A nanobody against a DHH family phosphoesterase

The surface covered by this nanobody comprised a strand, the loop leading into it and nearby helices and loops of a DHH family phosphoesterase from Lactobacillales. All structures and binding changes described here were computed, not measured in the lab.

Target sequence: MTIYSTIIEKIREYDTIIIHRHQRPDPDAVGSQVGLQKLLQKNFPEKTIKVTGFNEPNLAWMAEMDQVSDQDYQGALVIVTDTANTARVDDDRYTQGDFLIKID

Starting nanobody, numbered sequentially along the chain: QVQLAESGGGLVQAGGSLRLSCAASGRDYRVLPDGWFRQAPGKERDFVAGIGSSYGTTYYADSVKGRFTITRDNYKNTLYLQMDSLKPEDTAVYYCKGLAIPPSGYFGEAVWGQGTLVTVSS

Predicted complex (target, then binder):
């Protein structure tokens, strides 16, 4: 099974997907996170697709992060974008879901 | 080859305390125990408490906030749940949950313990 086929399989499997990113994002990191959210929402309008992280004031013009409750992680797929970044993941809850995918 | 083992359950009077432990055993994967769940008879498994990987931030269900404390010993790879001021409605099988991450590092999958029974009598 390829990495890509596993990613697609898991996206289809979960009704809730929470997308994380690393600390101190640049515009590309926020753009990738929100871009994935919009792509998934368009292709799967029935799913709940949320983005989480600290709202950096200098990047607020691009997007604001969603309100993500602790209970949202039960039964959720978590995706962490920009995995080449060695910084810590911004929101500390990225391991609380049922399955974790790291993509770049 | 990766297992989580809960211990510390038992019978306790209402108002009492118990401390649950969850230890990772086995090799070949990095396992990070990070959450406690419980399942009362006839009910679905509910979230109880979690602890974050980056900062150690703790999270609690409203029903246990102020009474339960989650901690983790990263050196021993062991997760704990201190349960104080126990109530009969806390009676459940308590499960430890973690992520198993293979050497490749692309995916992590939830791993569950077998559970430990906590019974709180009035």
């Amino acid at each position: 099974m390829t990495i890509y086929s596993t990613i697609i399989e898991k996206i289809r499997e979960y009704d809730t997907i929470i997308i994380h990113r690393h600390q101190r994002p640049d515009p590309d990191a926020v753009g990738s996170q929100v871009g994935l959210q919009k792509l998934l929402q368009k292709n799967f309008p029935e799913k709940t697709i949320k983005v989480t992280g600290f709202n950096e004031p200098n990047l607020a013009w691009m997007a604001e992060m969603d309100q993500v409750s602790d209970q949202d992680y039960q039964g959720a797929l978590v995706i962490v974008t920009d995995t080449a970044n060695t910084a810590r993941v911004d929101d500390d809850r990225y391991t609380q879901g049922d399955f974790l995918i790291k993509i770049d | 080859q990766v297992q989580l083992a809960e211990s510390g359950g038992g019978l306790v009077q209402a108002g009492g305390s118990l401390r649950l432990s969850c230890a990772a055993s086995g090799r070949d994967y990095r396992v990070l125990p990070d959450g406690w769940f419980r399942q009362a008879p006839g009910k679905e498994r509910d979230f109880v408490a979690g602890i974050g990987s980056s900062y150690g931030t703790t999270y609690y269900a409203d029903s246990v906030k102020g009474r339960f404390t989650i901690t983790r010993d990263n050196y021993k790879n062991t997760l704990y749940l201190q349960m104080d001021s126990l109530k009969p409605e806390d009676t459940a099988v308590y499960y430890c949950k973690g992520l198993a991450i293979p050497p490749s590092g692309y995916f992590g999958e939830a791993v569950w313990g077998q559970g430990t029974l906590v019974t709180v009598s009035s």

The nanobody's CDR2 lay against the target loop around D92, while CDR3 paired backbone to backbone with target D98, L100 and K102. Each trial modified the incumbent, the best design so far, and was compared with it.

Trial 1, Y55E in CDR2, left predicted affinity about the same. Glutamate kept the hydrogen bonds to target Q23 and D92 but lacked tyrosine's packing against Q23, R88 and D92, suggesting that the ring contributed little.

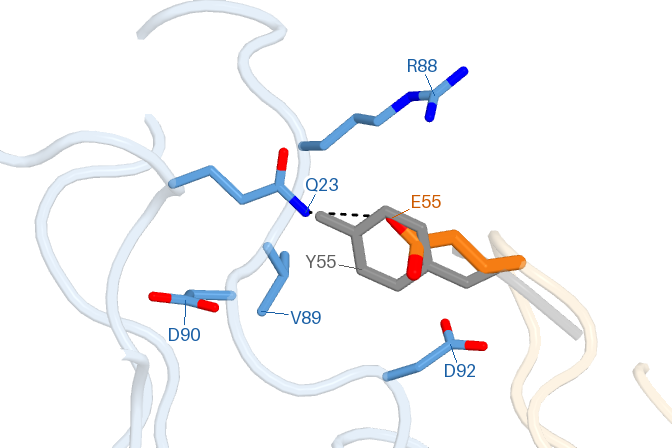
Y55E beside target Q23, R88 and D92, with the old side chain gray, the new one orange and target residues blue. Dashes in these pictures mark polar contacts in a single prediction; only those that persist from model to model count as bonds in the text.

Trial 2 combined L99Y and G105L in CDR3, and predicted affinity decreased sharply. Binder L99 had rested on target T95 and L100, while G105 grazed target K102. The model could not place the variant reliably; added bulk at either position may have been responsible.

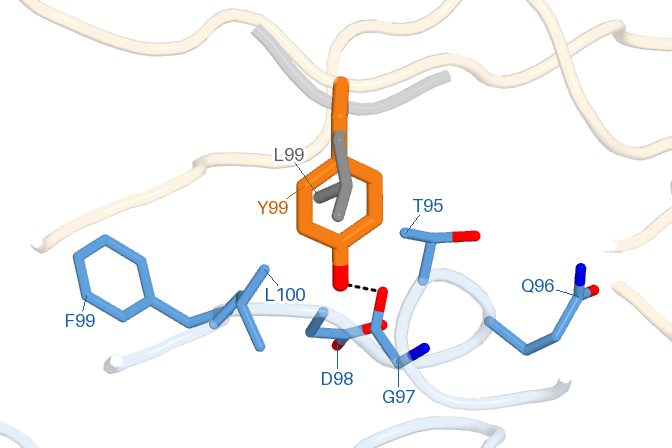
L99Y near target T95 and L100.

In trial 3, S53N in CDR2 made no appreciable difference by the score. Asparagine preserved the hydrogen bonds to target D92 and T95, while its packing shifted from target Y94 to T95.

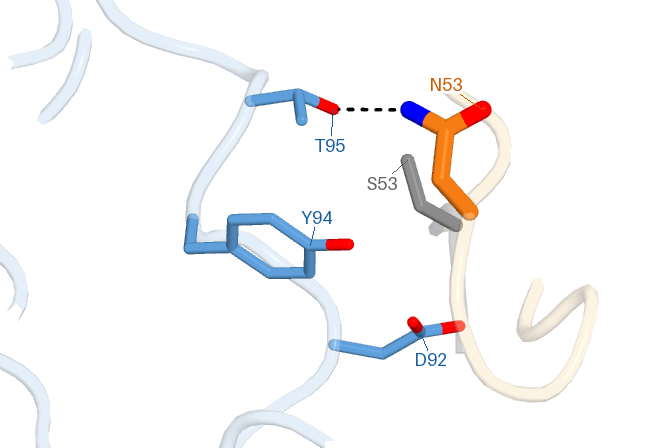
S53N with target D92, Y94 and T95.

Trial 4 paired Y55T with G105W, and the modelled interaction got weaker. Tryptophan packed against target K102, but threonine no longer reached target Q23 or R88, and binder D34, G56 and T57 lost backbone hydrogen bonds. Those losses may have outweighed the new packing.

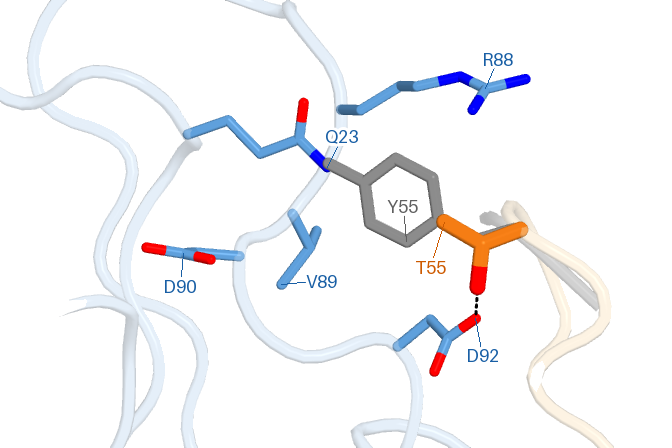
Y55T near target Q23, R88 and D92.

With F107M in CDR3, trial 5 roughly tied the incumbent by the score. Methionine lost contact with target I3 but still touched T6, F99 and I101, so a flexible hydrophobic chain seemed adequate for this largely nonpolar patch.

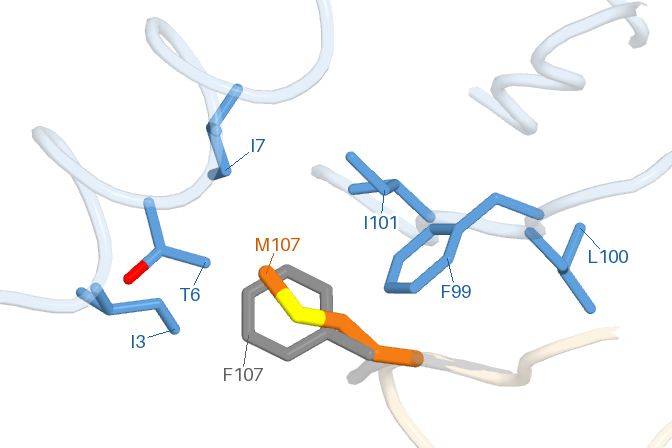
F107M among target I3, T6, F99 and I101.

Trial 6, P102E in CDR3, was predicted to boost binding and became the incumbent. Neither residue made a lasting target contact, so the contacts did not explain the gain. Removing proline's backbone constraint or adding negative charge might have helped indirectly.

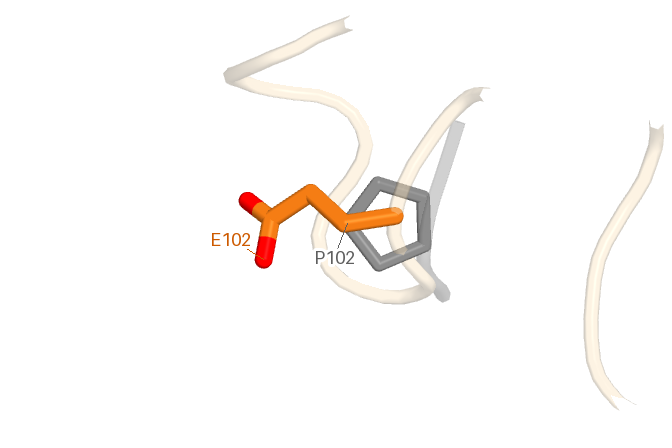
P102E, with no target residue near enough to draw.

Trial 7 introduced G108I in CDR3 and was far less likely to bind, by the model. Glycine had paired its backbone with target L100, and the variant had no dependable placement. A branched side chain may have crowded the paired strands.

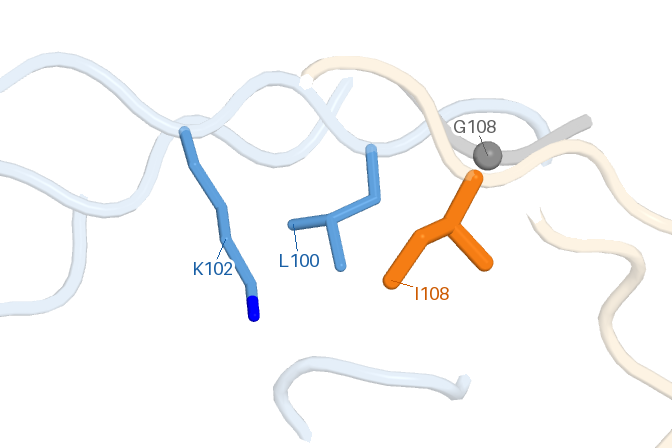
G108I beside target L100 and K102.

Trial 8 made G52Y and Y55L in CDR2 and K97Q in CDR3, greatly weakening the modelled interaction. Binder G52 had sat close to target D92 and Q96, Y55 had bonded to target Q23, and K97 to the backbone of target T95, Q96 and G97. The new complex was too uncertain to interpret, though crowding or loss of lysine's hydrogen bonds was plausible.

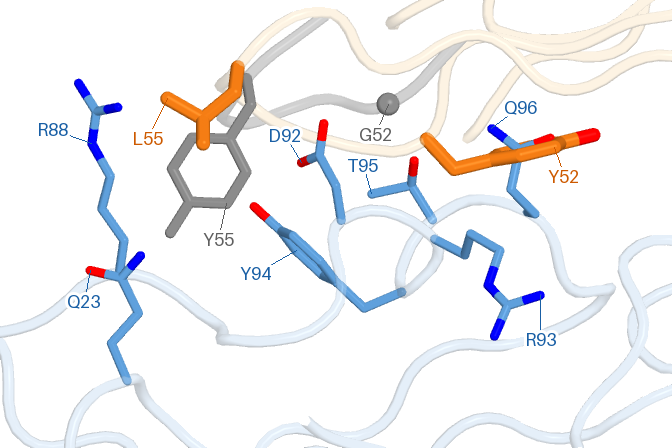
Y55L and G52Y, laid onto the earlier design's pose, near target Q23, D92 and Q96.

Trial 9, G105D with G108H, was inferior by the score. Aspartate formed a salt bridge with target K102, and histidine kept the backbone pairing while packing against target L100. However, binder K97 lost its bond to target Q96, hinting that the added contacts came at a cost in fit.

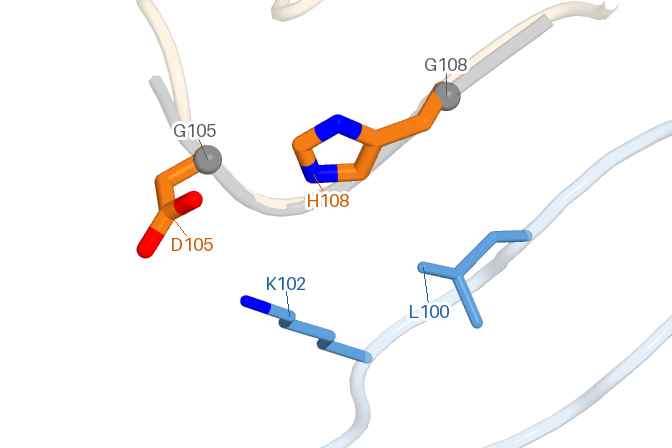
G108H and G105D with target L100 and K102.

In trial 10, G52Y, Y59F and G108A were predicted to diminish binding greatly. Binder Y59, in CDR2, had leaned on target D70 and R93, but no trustworthy arrangement emerged for the variant. Filling two glycine positions may have mattered more than removing a hydroxyl, although the effects were not separated.

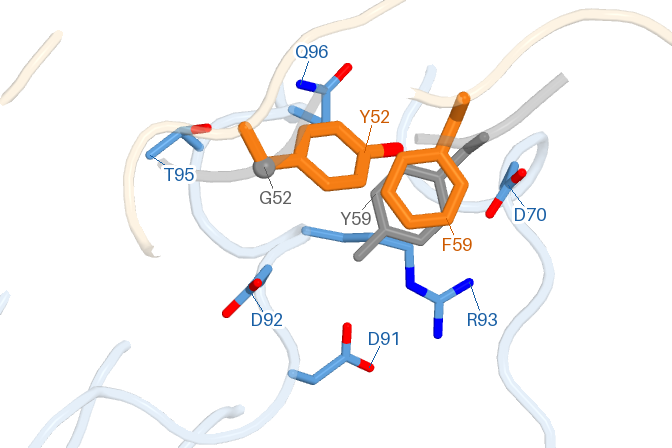
G52Y and Y59F near target D70, D92, R93 and Q96.

Trial 11 tested A110I in CDR3, and predicted affinity decreased. Isoleucine retained alanine's backbone pairing and packing with target D98, yet binder D34 and K97 lost bonds to target Q96, as did framework R45 to target Q74. The larger side chain may have shifted the nanobody.

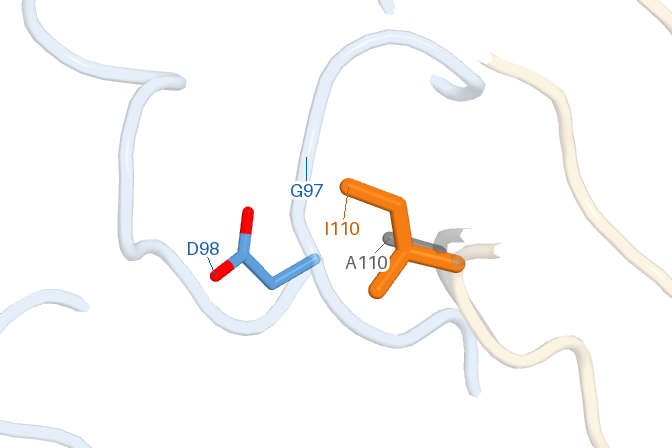
A110I beside target G97 and D98.

Trial 12, Y55G, left the modelled interaction about as strong as before. The position lost all its steady contacts, while binder L32 gained packing against target T95 and S54 a bond to target D92. Either these compensated, or tyrosine mattered less than its contacts suggested.

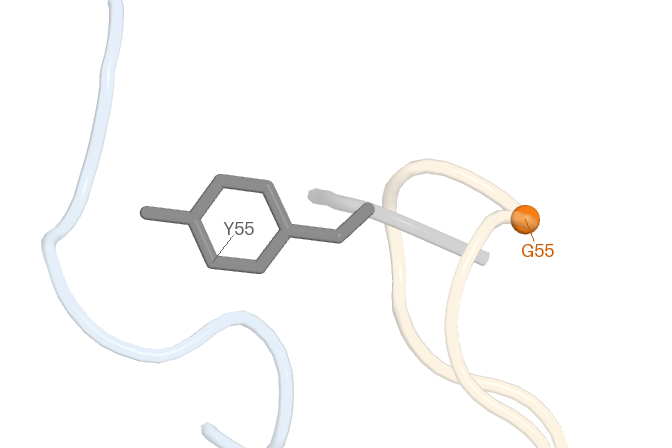
Y55G, with the old binder laid onto the new pose and no target residue near enough to draw.

Trial 13 combined G52A, S53N and F107Y and was far inferior by the score. Alanine pressed against target D92, binder residues 34, 53, 54 and 56 lost backbone hydrogen bonds, and tyrosine missed target I7. Since S53N alone had been tolerated, suspicion fell on crowding at 52 or a hydroxyl in the nonpolar patch.

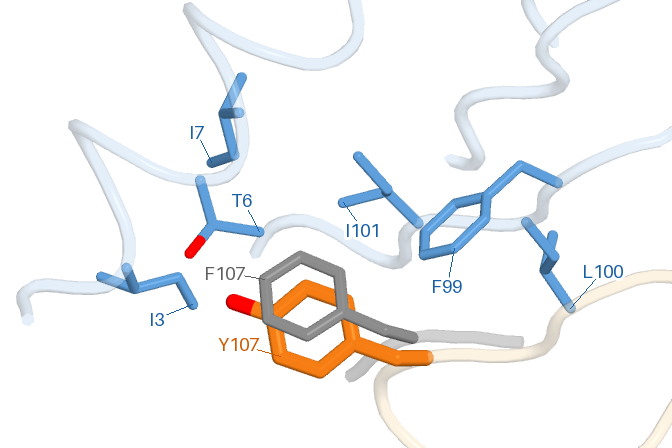
F107Y among target I3, I7, F99 and I101.

After G56N in CDR2 and Y106D in CDR3, trial 14 was about as likely to bind as the incumbent, by the model. The positions kept their backbone bonds to target D92 and K102, respectively, although packing against target I3 disappeared. Their backbones apparently mattered more than their side chains.

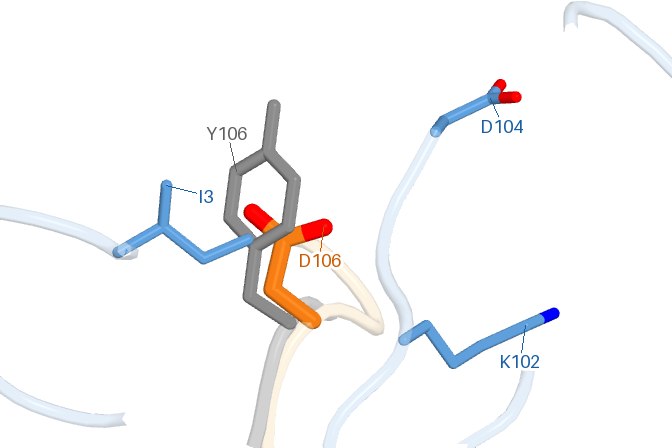
Y106D near target I3 and K102.

Trial 15 joined Y106I to G108V, and predicted affinity fell steeply. The original residues had paired with target K102 and L100, whereas the variant's placement was unreliable. Valine branches close to the backbone as isoleucine does, so the earlier G108I result made G108V the likelier cause.

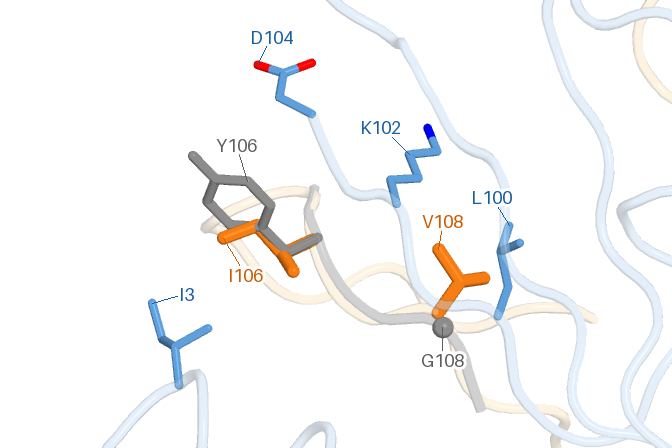
Y106I and G108V with target I3, L100 and K102.

Trial 16, with G50L and T57N in CDR2 plus F107I, was less likely to bind, by the model. Leucine packed against target R93 and Q96 where glycine had hardly reached, but binder residues 34, 51 and 57 lost backbone bonds. Isoleucine kept target I3 and F99 while missing T6, I7 and I101. Either set of losses could have contributed.

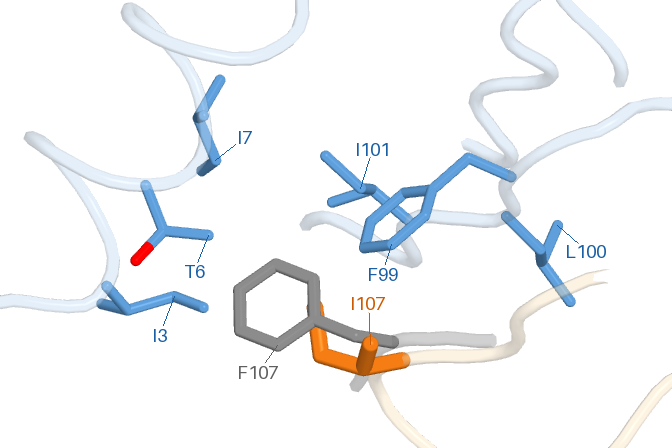
F107I among target I3, T6, I7, F99 and I101.

In trial 17, S54D in CDR2 and L99M in CDR3 increased predicted affinity, and both replacements joined P102E in the incumbent. Aspartate kept serine's hydrogen bonds and added packing against target Y94, despite lying near the like charge of target D92. Methionine covered target T95 and L100 as leucine had. Closer fit at either site might have explained the gain.

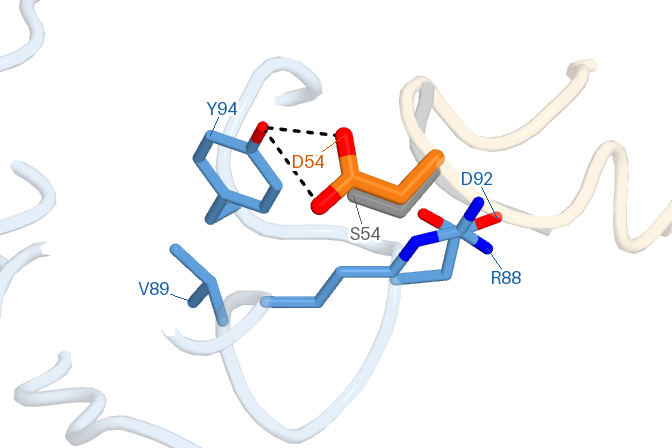
S54D beside target R88, D92 and Y94.

Trial 18 made L32I in CDR1, S53A in CDR2 and P103L in CDR3; the modelled interaction got stronger, and all were carried forward. Alanine gave up serine's hydrogen bond to target Y94 but kept its backbone bonds to D92 and packed against both Y94 and T95. Binder I32 now brushed target T95 and D34 packed against it, while position 103 still lacked steady contact. Snugger packing around that threonine may have helped, but no replacement was isolated.

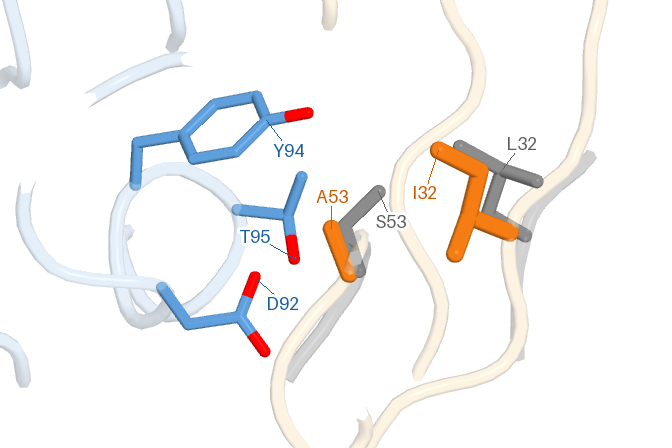
S53A and L32I with target D92, Y94 and T95.

Trial 19, Y55W, left predicted affinity essentially unchanged, so the incumbent stayed. Tryptophan exchanged the hydrogen bond to target Q23 for packing and still touched R88 and D92, suggesting no advantage in a larger ring.

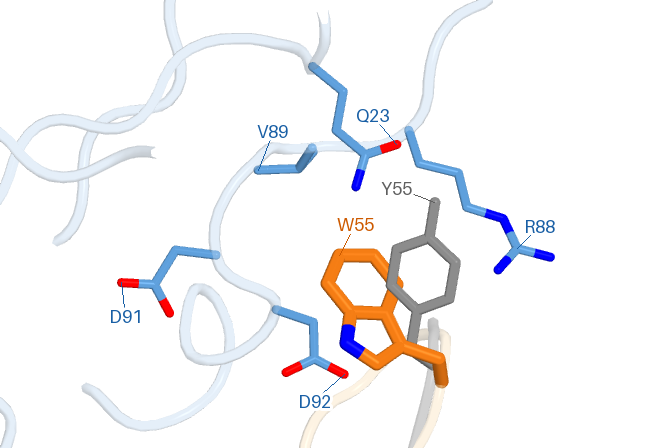
Y55W near target Q23, R88 and D92.

The best design came from trial 18 and carried L32I, S53A, S54D, L99M, P102E and P103L. Its interface was confidently modelled, and its predicted binding was far stronger than that of the starting nanobody.

Final sequence: QVQLAESGGGLVQAGGSLRLSCAASGRDYRVIPDGWFRQAPGKERDFVAGIGADYGTTYYADSVKGRFTITRDNYKNTLYLQMDSLKPEDTAVYYCKGMAIELSGYFGEAVWGQGTLVTVSS

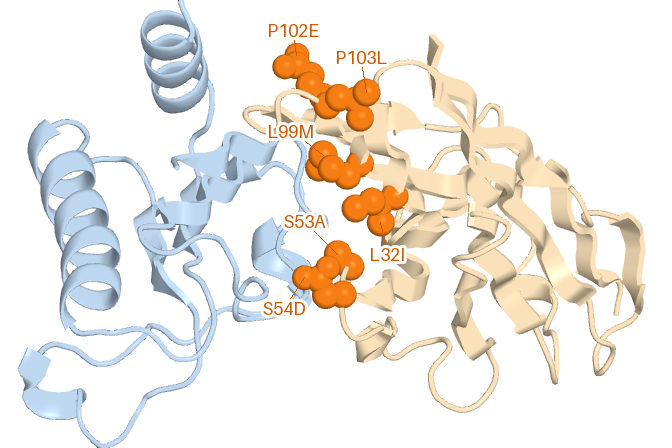
The final complex, with the target pale blue, the binder pale orange and side chains that differ from the start as orange spheres.

For this target, the predictions favored backbone pairing of binder 106, 108 and 110 with target K102, L100 and D98, supported by glycine at 108 and alanine at 110. They also favored hydrophobic side chains with enough reach: phenylalanine or methionine at 107 for the patch around target F99 and I101, and methionine or leucine at 99 over target T95 and L100.

On the target loop, the favored designs kept hydrogen bonds from binder D34, K97 and the CDR2 backbone, with glycine at 52. Alanine at 53 and aspartate at 54 belonged to favorable combinations, glutamate at 102 helped without steady contact, and position 55 accepted very different side chains. The predictions argued against isoleucine at 108 or 110 and, less certainly because other replacements came along, against any enlargement of the glycines at 52, 105 and 108. Added bulk that disturbed the backbone hydrogen bonds appeared to be the main thing to avoid.